The starting design was a 69-residue helical minibinder that lay with its second helix across a Rap1a immunity protein domain-containing protein from Alphaproteobacteria. All structures and outcomes here came from computer prediction, and none from an assay.

Target: MILLAAAVLISPPGMIDDSDARRIHGFDPSPDCAEWTEARRRNGPRAGALEAWVSGVLAGYNLYHPNGHRDILRGTDLAGAYAWIDNRCLADPDEALPDITIDLIAEFQIRTR

Starting binder: SSEEVKEKAEKLKSAAEEAFKKGDKRKALAAVFYLEFVLTQNKDKLSDEEYKNYIKEASDLAQKIENSS

This is the structural model for those sequences.
Amino acid sequence: MILLAAAVLISPPGMIDDSDARRIHGFDPSPDCAEWTEARRRNGPRAGALEAWVSGVLAGYNLYHPNGHRDILRGTDLAGAYAWIDNRCLADPDEALPDITIDLIAEFQIRTR
Amino acid sequence: SSEEVKEKAEKLKSAAEEAFKKGDKRKALAAVFYLEFVLTQNKDKLSDEEYKNYIKEASDLAQKIENSS
């Protein structure tokens, strides 16, 4: 199957092992919205790293936040969450990604009541 | 409080390590990325040295988990 072989060849382990992407945002200072927007536009390893971080935060929130919560993404998906951040980050390029992620969680909790 | 932040950080670090030991990479990454999030949101409750140590530990653990197969 040619298409299956090609898909395997282009499933880059570098997106998972991209220590430069993680070291770049190091969380001192945190990545900002300008960086998110540029990464999303380029759709390269940096986008993958930032998206994976957001995805992990949401999963960790669902699993470990006190008082238990419904699935924060119920009624949408990760693509919807990323698009929401895209729009917020275009409006406020200096905002820190962790602060936008708080706003995302707050908004989506309202939606999933 | 500073004590509450450190307690939450230690619990999340332990959760990530335990999930990693069991081979549950997705759960381990969820715990450590959420740990990073908690640290950044509570930076003002930690000394600069405490924050740097915790965030370095979290980042190192995240890299270790991601480098595993």

On that helix, Phe33, Tyr34 and Phe37 covered a target surface built around Trp53, Gly56, Val57 and Gly60. The binder's Leu12, Ala15, Ala31 and Tyr34 surrounded the target's Tyr64, while its Glu36, Thr40, Tyr51 and Ile55 met the target's loop residue Phe27.

Engineered into the starting design, F37S greatly loosened predicted binding. Phe37 had rested against the target's Trp53, Val57, Pro98, Thr101 and Ile102, and the mutant could not be placed reliably. A small, polar serine probably left that largely hydrophobic pocket empty.

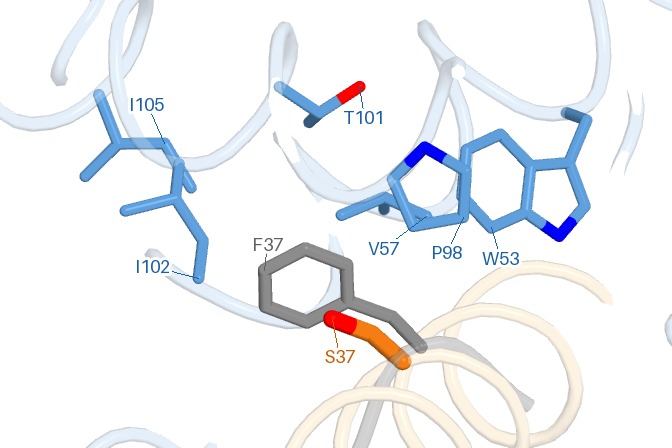
F37S overlaid on the earlier pose near target Trp53, Val57 and Ile102, with the old side chain gray, the new one orange and target residues blue. Here and below, any dashes link polar atoms that lie close in one sampled model; the text counts only contacts that most of the models share.

For E36Q, computed binding went up sharply, making this mutant the current lead. Like the glutamate, Gln36 lay against the target's Phe27 and hydrogen-bonded to Trp53, and the binder's Glu66 now touched the target's His25. Removing a charge beside aromatic rings may have helped, but the contacts hardly explained so large a gain.

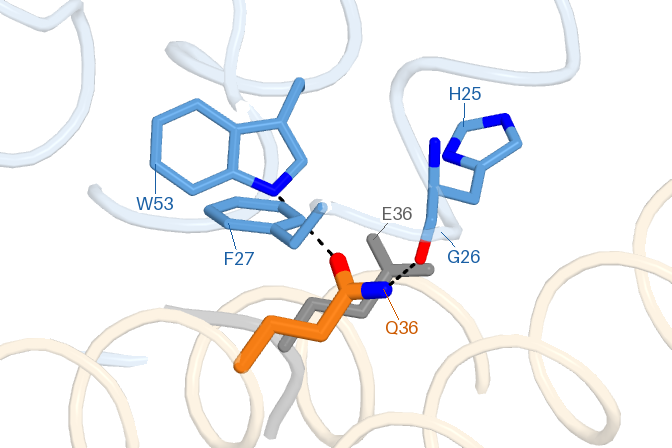
E36Q beside target His25, Phe27 and Trp53.

With A31G, modelled binding came out much weaker than for the current lead. The alanine methyl had pressed on the target's Tyr64, which glycine only grazed. Lost packing and glycine's poor helix propensity probably outweighed a new contact between binder Ala30 and target Gly56.

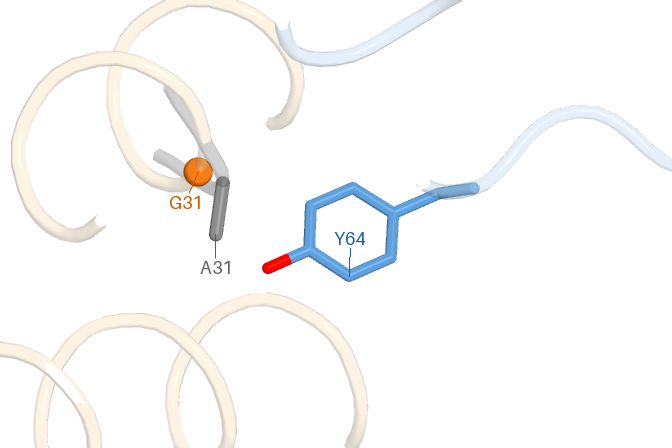
A31G next to target Tyr64.

The calculations indicated that Y34A with E66N strongly disfavored complex formation. Tyr34 had covered the target's Gly60, Tyr61 and Tyr64, and Glu66 had touched and hydrogen-bonded to its His25. No dependable pose remained. Losing the ring seemed the likelier cause, since glycine leaves an open surface for a flat side chain, but the two substitutions were not separated.

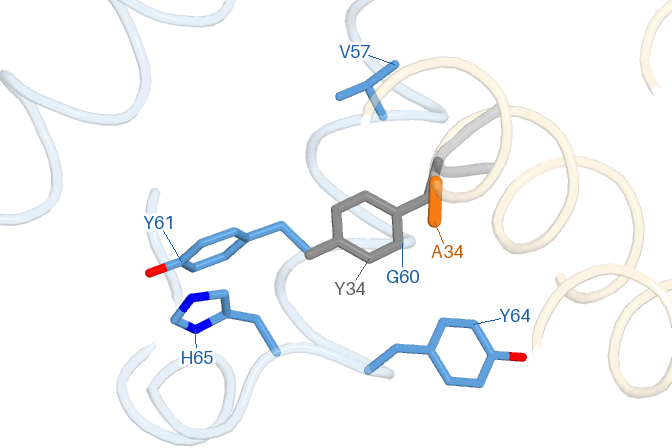
Y34A overlaid on the earlier pose near target Gly60, Tyr61 and Tyr64.

The predicted interaction of the A62T mutant lost a great deal of strength against the current lead. Ala62 had sat against the target's His25, whereas threonine made no consistent contact, and the binder's Glu66 lost both its packing and its hydrogen bond there. The branched side chain may have disturbed how the third helix met this loop.

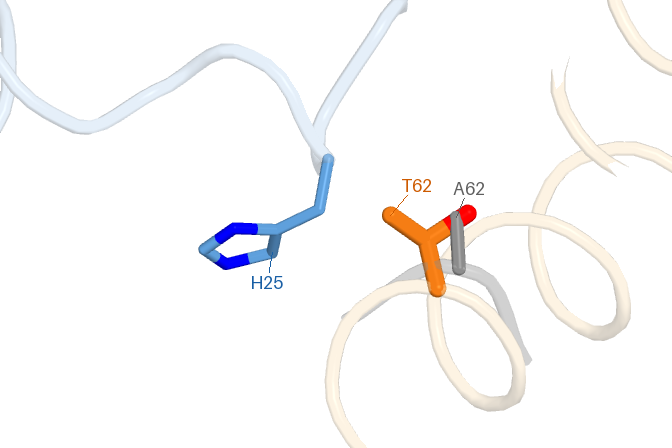
A62T near target His25.

Introducing I55T tightened predicted binding, and this mutant became the current lead, keeping Gln36. Threonine leaned on the target's Phe27 as isoleucine had. Binder Phe33 gained the target's Val57, while Phe37 lost Trp53 and Glu66 lost its hydrogen bond to His25. A smaller side chain perhaps let the helices settle differently, though this mixed exchange gave no clear explanation.

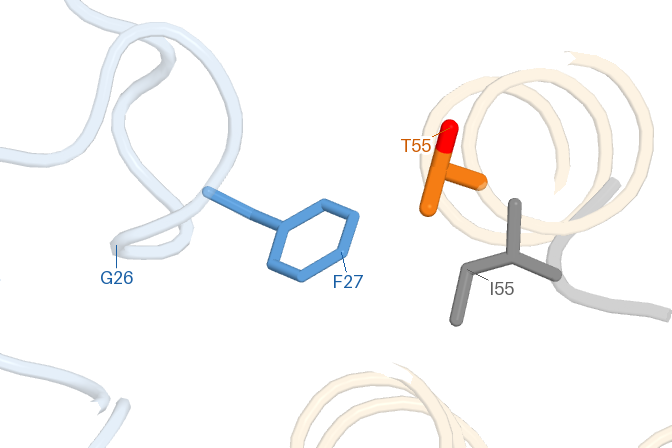
I55T beside target Gly26 and Phe27.

For Y34I with A62T, computed binding fell steeply. The mutant had no trustworthy pose, so nothing could be seen replacing Tyr34 on the target's Gly60, Tyr61 and Tyr64. Ala62 no longer made a regular contact in the current lead, but A62T had already been costly alone, so isoleucine could not take all the blame.

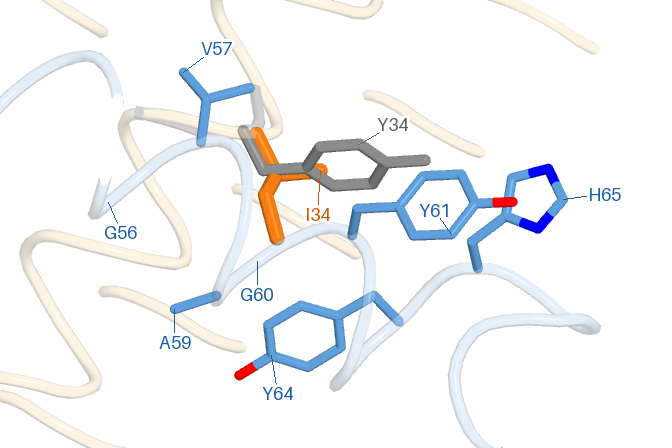
Y34I overlaid on the earlier pose near target Gly60, Tyr61 and Tyr64.

With Y34L and N67Q, modelled binding came out far below that of the current lead, again without a reliable pose. Asn67 had made no lasting target contact, which pointed toward the loss of Tyr34. Leucine is hydrophobic, but it probably could not reproduce the broad, flat face that tyrosine offered the target's Gly60 and neighboring rings.

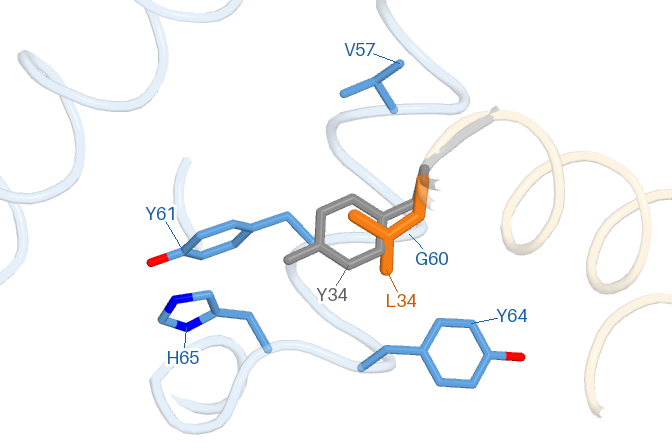
Y34L overlaid on the earlier pose near target Gly60, Tyr61 and Tyr64.

The calculations indicated that Q36E with T40Y favored complex formation, and both were carried into the current lead alongside Thr55. Thr40 had touched only the target's Pro98, while Tyr40 spread over Pro98, Asp99 and Ile102 and hydrogen-bonded to Asp99. The restored Glu36 kept the hydrogen bond to the target's Trp53, but traded Phe27 for packing on His25 and a hydrogen bond to the Gly26 backbone. Binder Phe37 regained Trp53, Ser59 reached His25, and Phe33 lost Val57.

Tyrosine's ring and hydroxyl plausibly suited a patch that was partly greasy and partly acidic, although neither substitution could be credited alone. Since this mutant undid an earlier gain and still improved, the best residue at position 36 may depend on its surroundings.

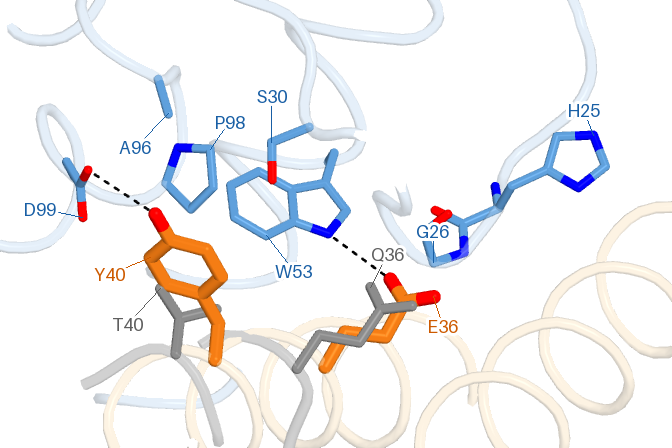
T40Y and Q36E with target His25, Gly26, Trp53, Pro98 and Asp99.

The predicted interaction of the A31V mutant lost strength against the current lead. Valine still touched the target's Tyr64, but binder Ala15 came off that ring and Ala30 moved from the target's Ala59 to Gly56. New contacts from binder Tyr34 to Val57 and Gln63 to Arg23 did not compensate. Taken with the glycine result, this suggested a space just large enough for a methyl group.

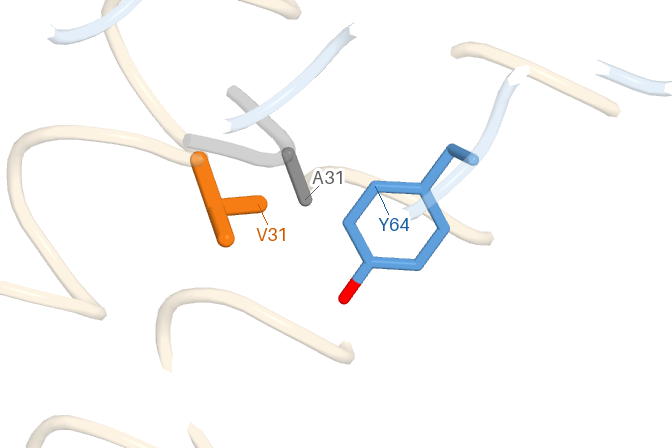
A31V next to target Tyr64.

Built into the current lead, S59N left predicted binding about the same and was not kept. Asparagine retained serine's contact with the target's His25 and added a hydrogen bond to the Gly26 backbone. On a loop, such a bond may do little more than replace one to water.

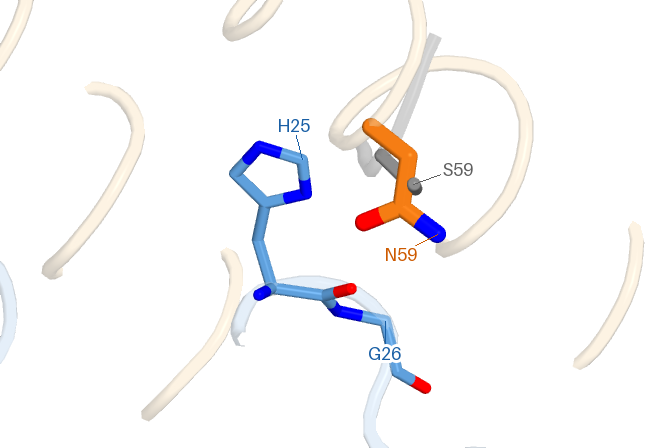
S59N beside target His25 and Gly26.

For F37Q, computed binding dropped heavily. In the current lead, Phe37 nestled among the target's Trp53, Val57, Thr101, Ile102 and Ile105, and with glutamine no convincing pose emerged. It had more reach than serine, but its polar amide was probably a poor match for those mostly nonpolar walls.

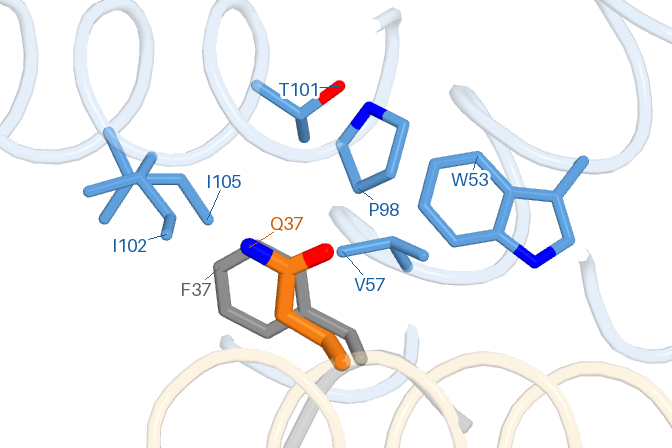
F37Q overlaid on the earlier pose near target Trp53, Val57, Ile102 and Ile105.

With F33R and Y51F, modelled binding came out weaker than for the current lead. Phe33 had covered the target's Ala52, Trp53 and Gly56. Arginine kept the latter two, added Val57 and hydrogen-bonded to His25, but gave up Ala52, and binder Phe37 lost Trp53. Position 51 went from brushing the target's Phe27 to no regular contact. A flexible, charged chain may have covered this patch less well than a ring, though either substitution could have contributed.

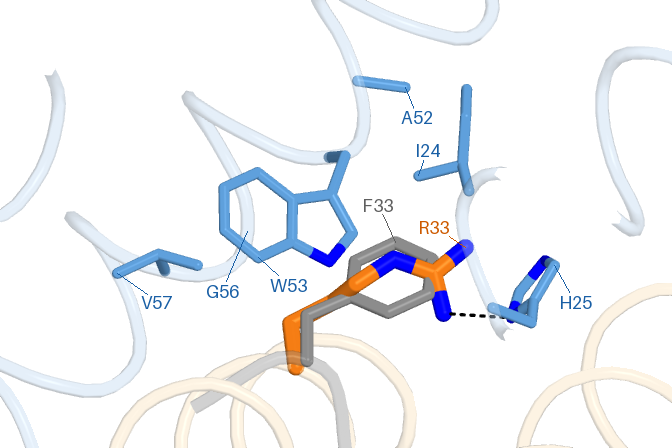
F33R among target His25, Ala52, Trp53, Gly56 and Val57.

The calculations indicated that A15V strongly disfavored complex formation. Both alanine and valine rested on the target's Tyr64, so the contacts did not explain the loss. Valine's branching may have crowded the ring or strained the binder's first helix.

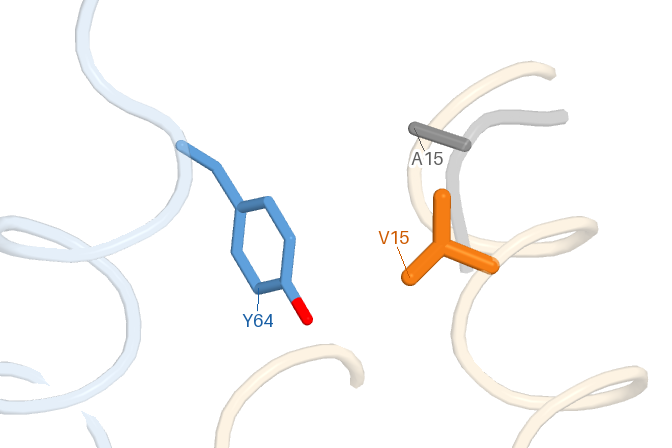
A15V next to target Tyr64.

The predicted interaction of the F37W mutant was far weaker than that of the current lead. No credible pose survived to replace the fit of Phe37 among the target's Trp53, Val57, Thr101, Ile102 and Ile105. Tryptophan is aromatic too, but was probably too bulky. With serine and glutamine also faring badly, the pocket appeared to select for both size and hydrophobicity.

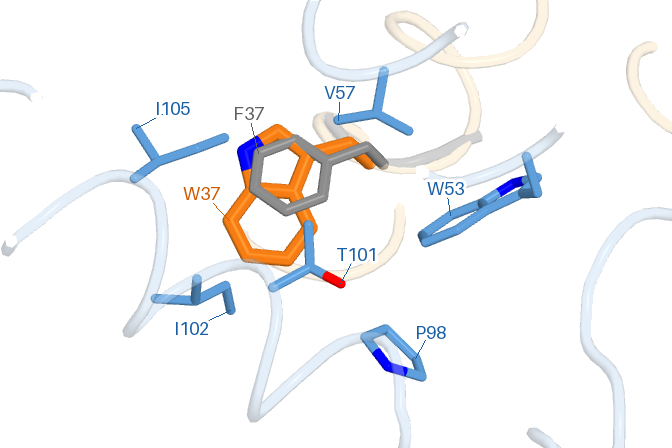
F37W overlaid on the earlier pose near target Trp53, Val57, Ile102 and Ile105.

Placed in the current lead, E66L roughly preserved predicted binding and was not adopted. Glutamate had only skimmed the target's Arg22, and leucine only skimmed His25. By this stage the position seemed too peripheral for its chemistry to matter much.

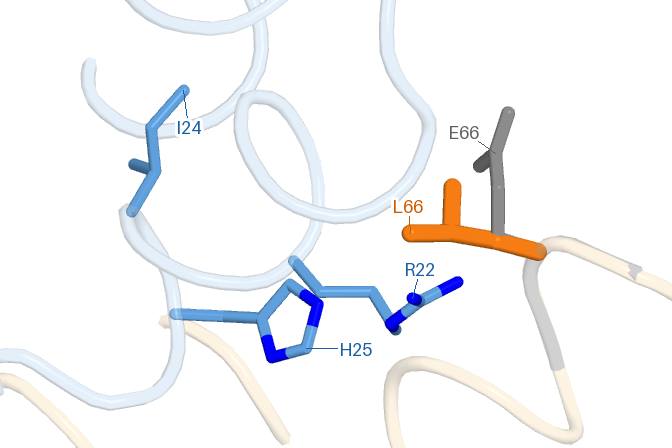
E66L near target Arg22 and His25.

The best design overall was the one produced by Q36E with T40Y. Because position 36 had returned to glutamate, it differed from the start only by T40Y and I55T. Its interface was modelled with confidence, and its predicted binding was far stronger than the starting design's.

Final binder: SSEEVKEKAEKLKSAAEEAFKKGDKRKALAAVFYLEFVLYQNKDKLSDEEYKNYTKEASDLAQKIENSS

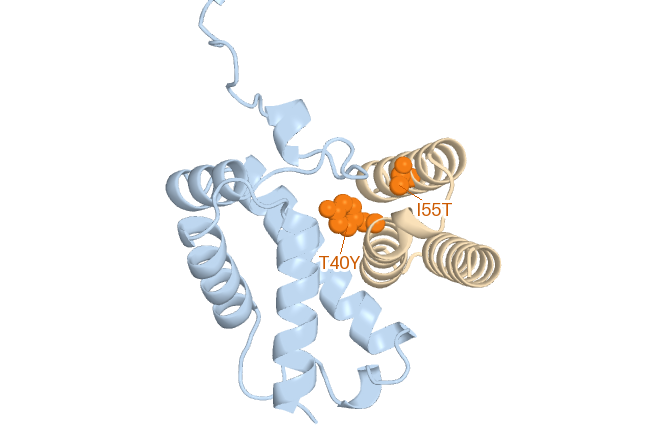
The whole final complex, with the target pale blue, the binder pale orange and side chains that differ from the start shown as orange spheres.

For this target, the predictions favored an aromatic face on the binder's second helix. Phe37 belonged in the pocket formed by the target's Trp53, Val57, Ile102 and Ile105, where smaller, polar and larger replacements all fared badly. Tyr34 over the target's Gly60 and Phe33 over Gly56 also looked worth keeping, though they were only changed alongside other positions. Around the target's Tyr64, alanine was preferred at binder positions 15 and 31, with valine to be avoided at both and glycine at 31.

Toward the edges, the predictions favored designs with Tyr40 reaching the target's Pro98 and Asp99, the smaller threonine at 55, and glutamate or glutamine at 36 hydrogen-bonding to the target's Trp53. Near the target's His25 loop, threonine at binder position 62 was best avoided, while an extra hydrogen bond at 59 or a hydrophobic side chain at 66 brought no predicted benefit.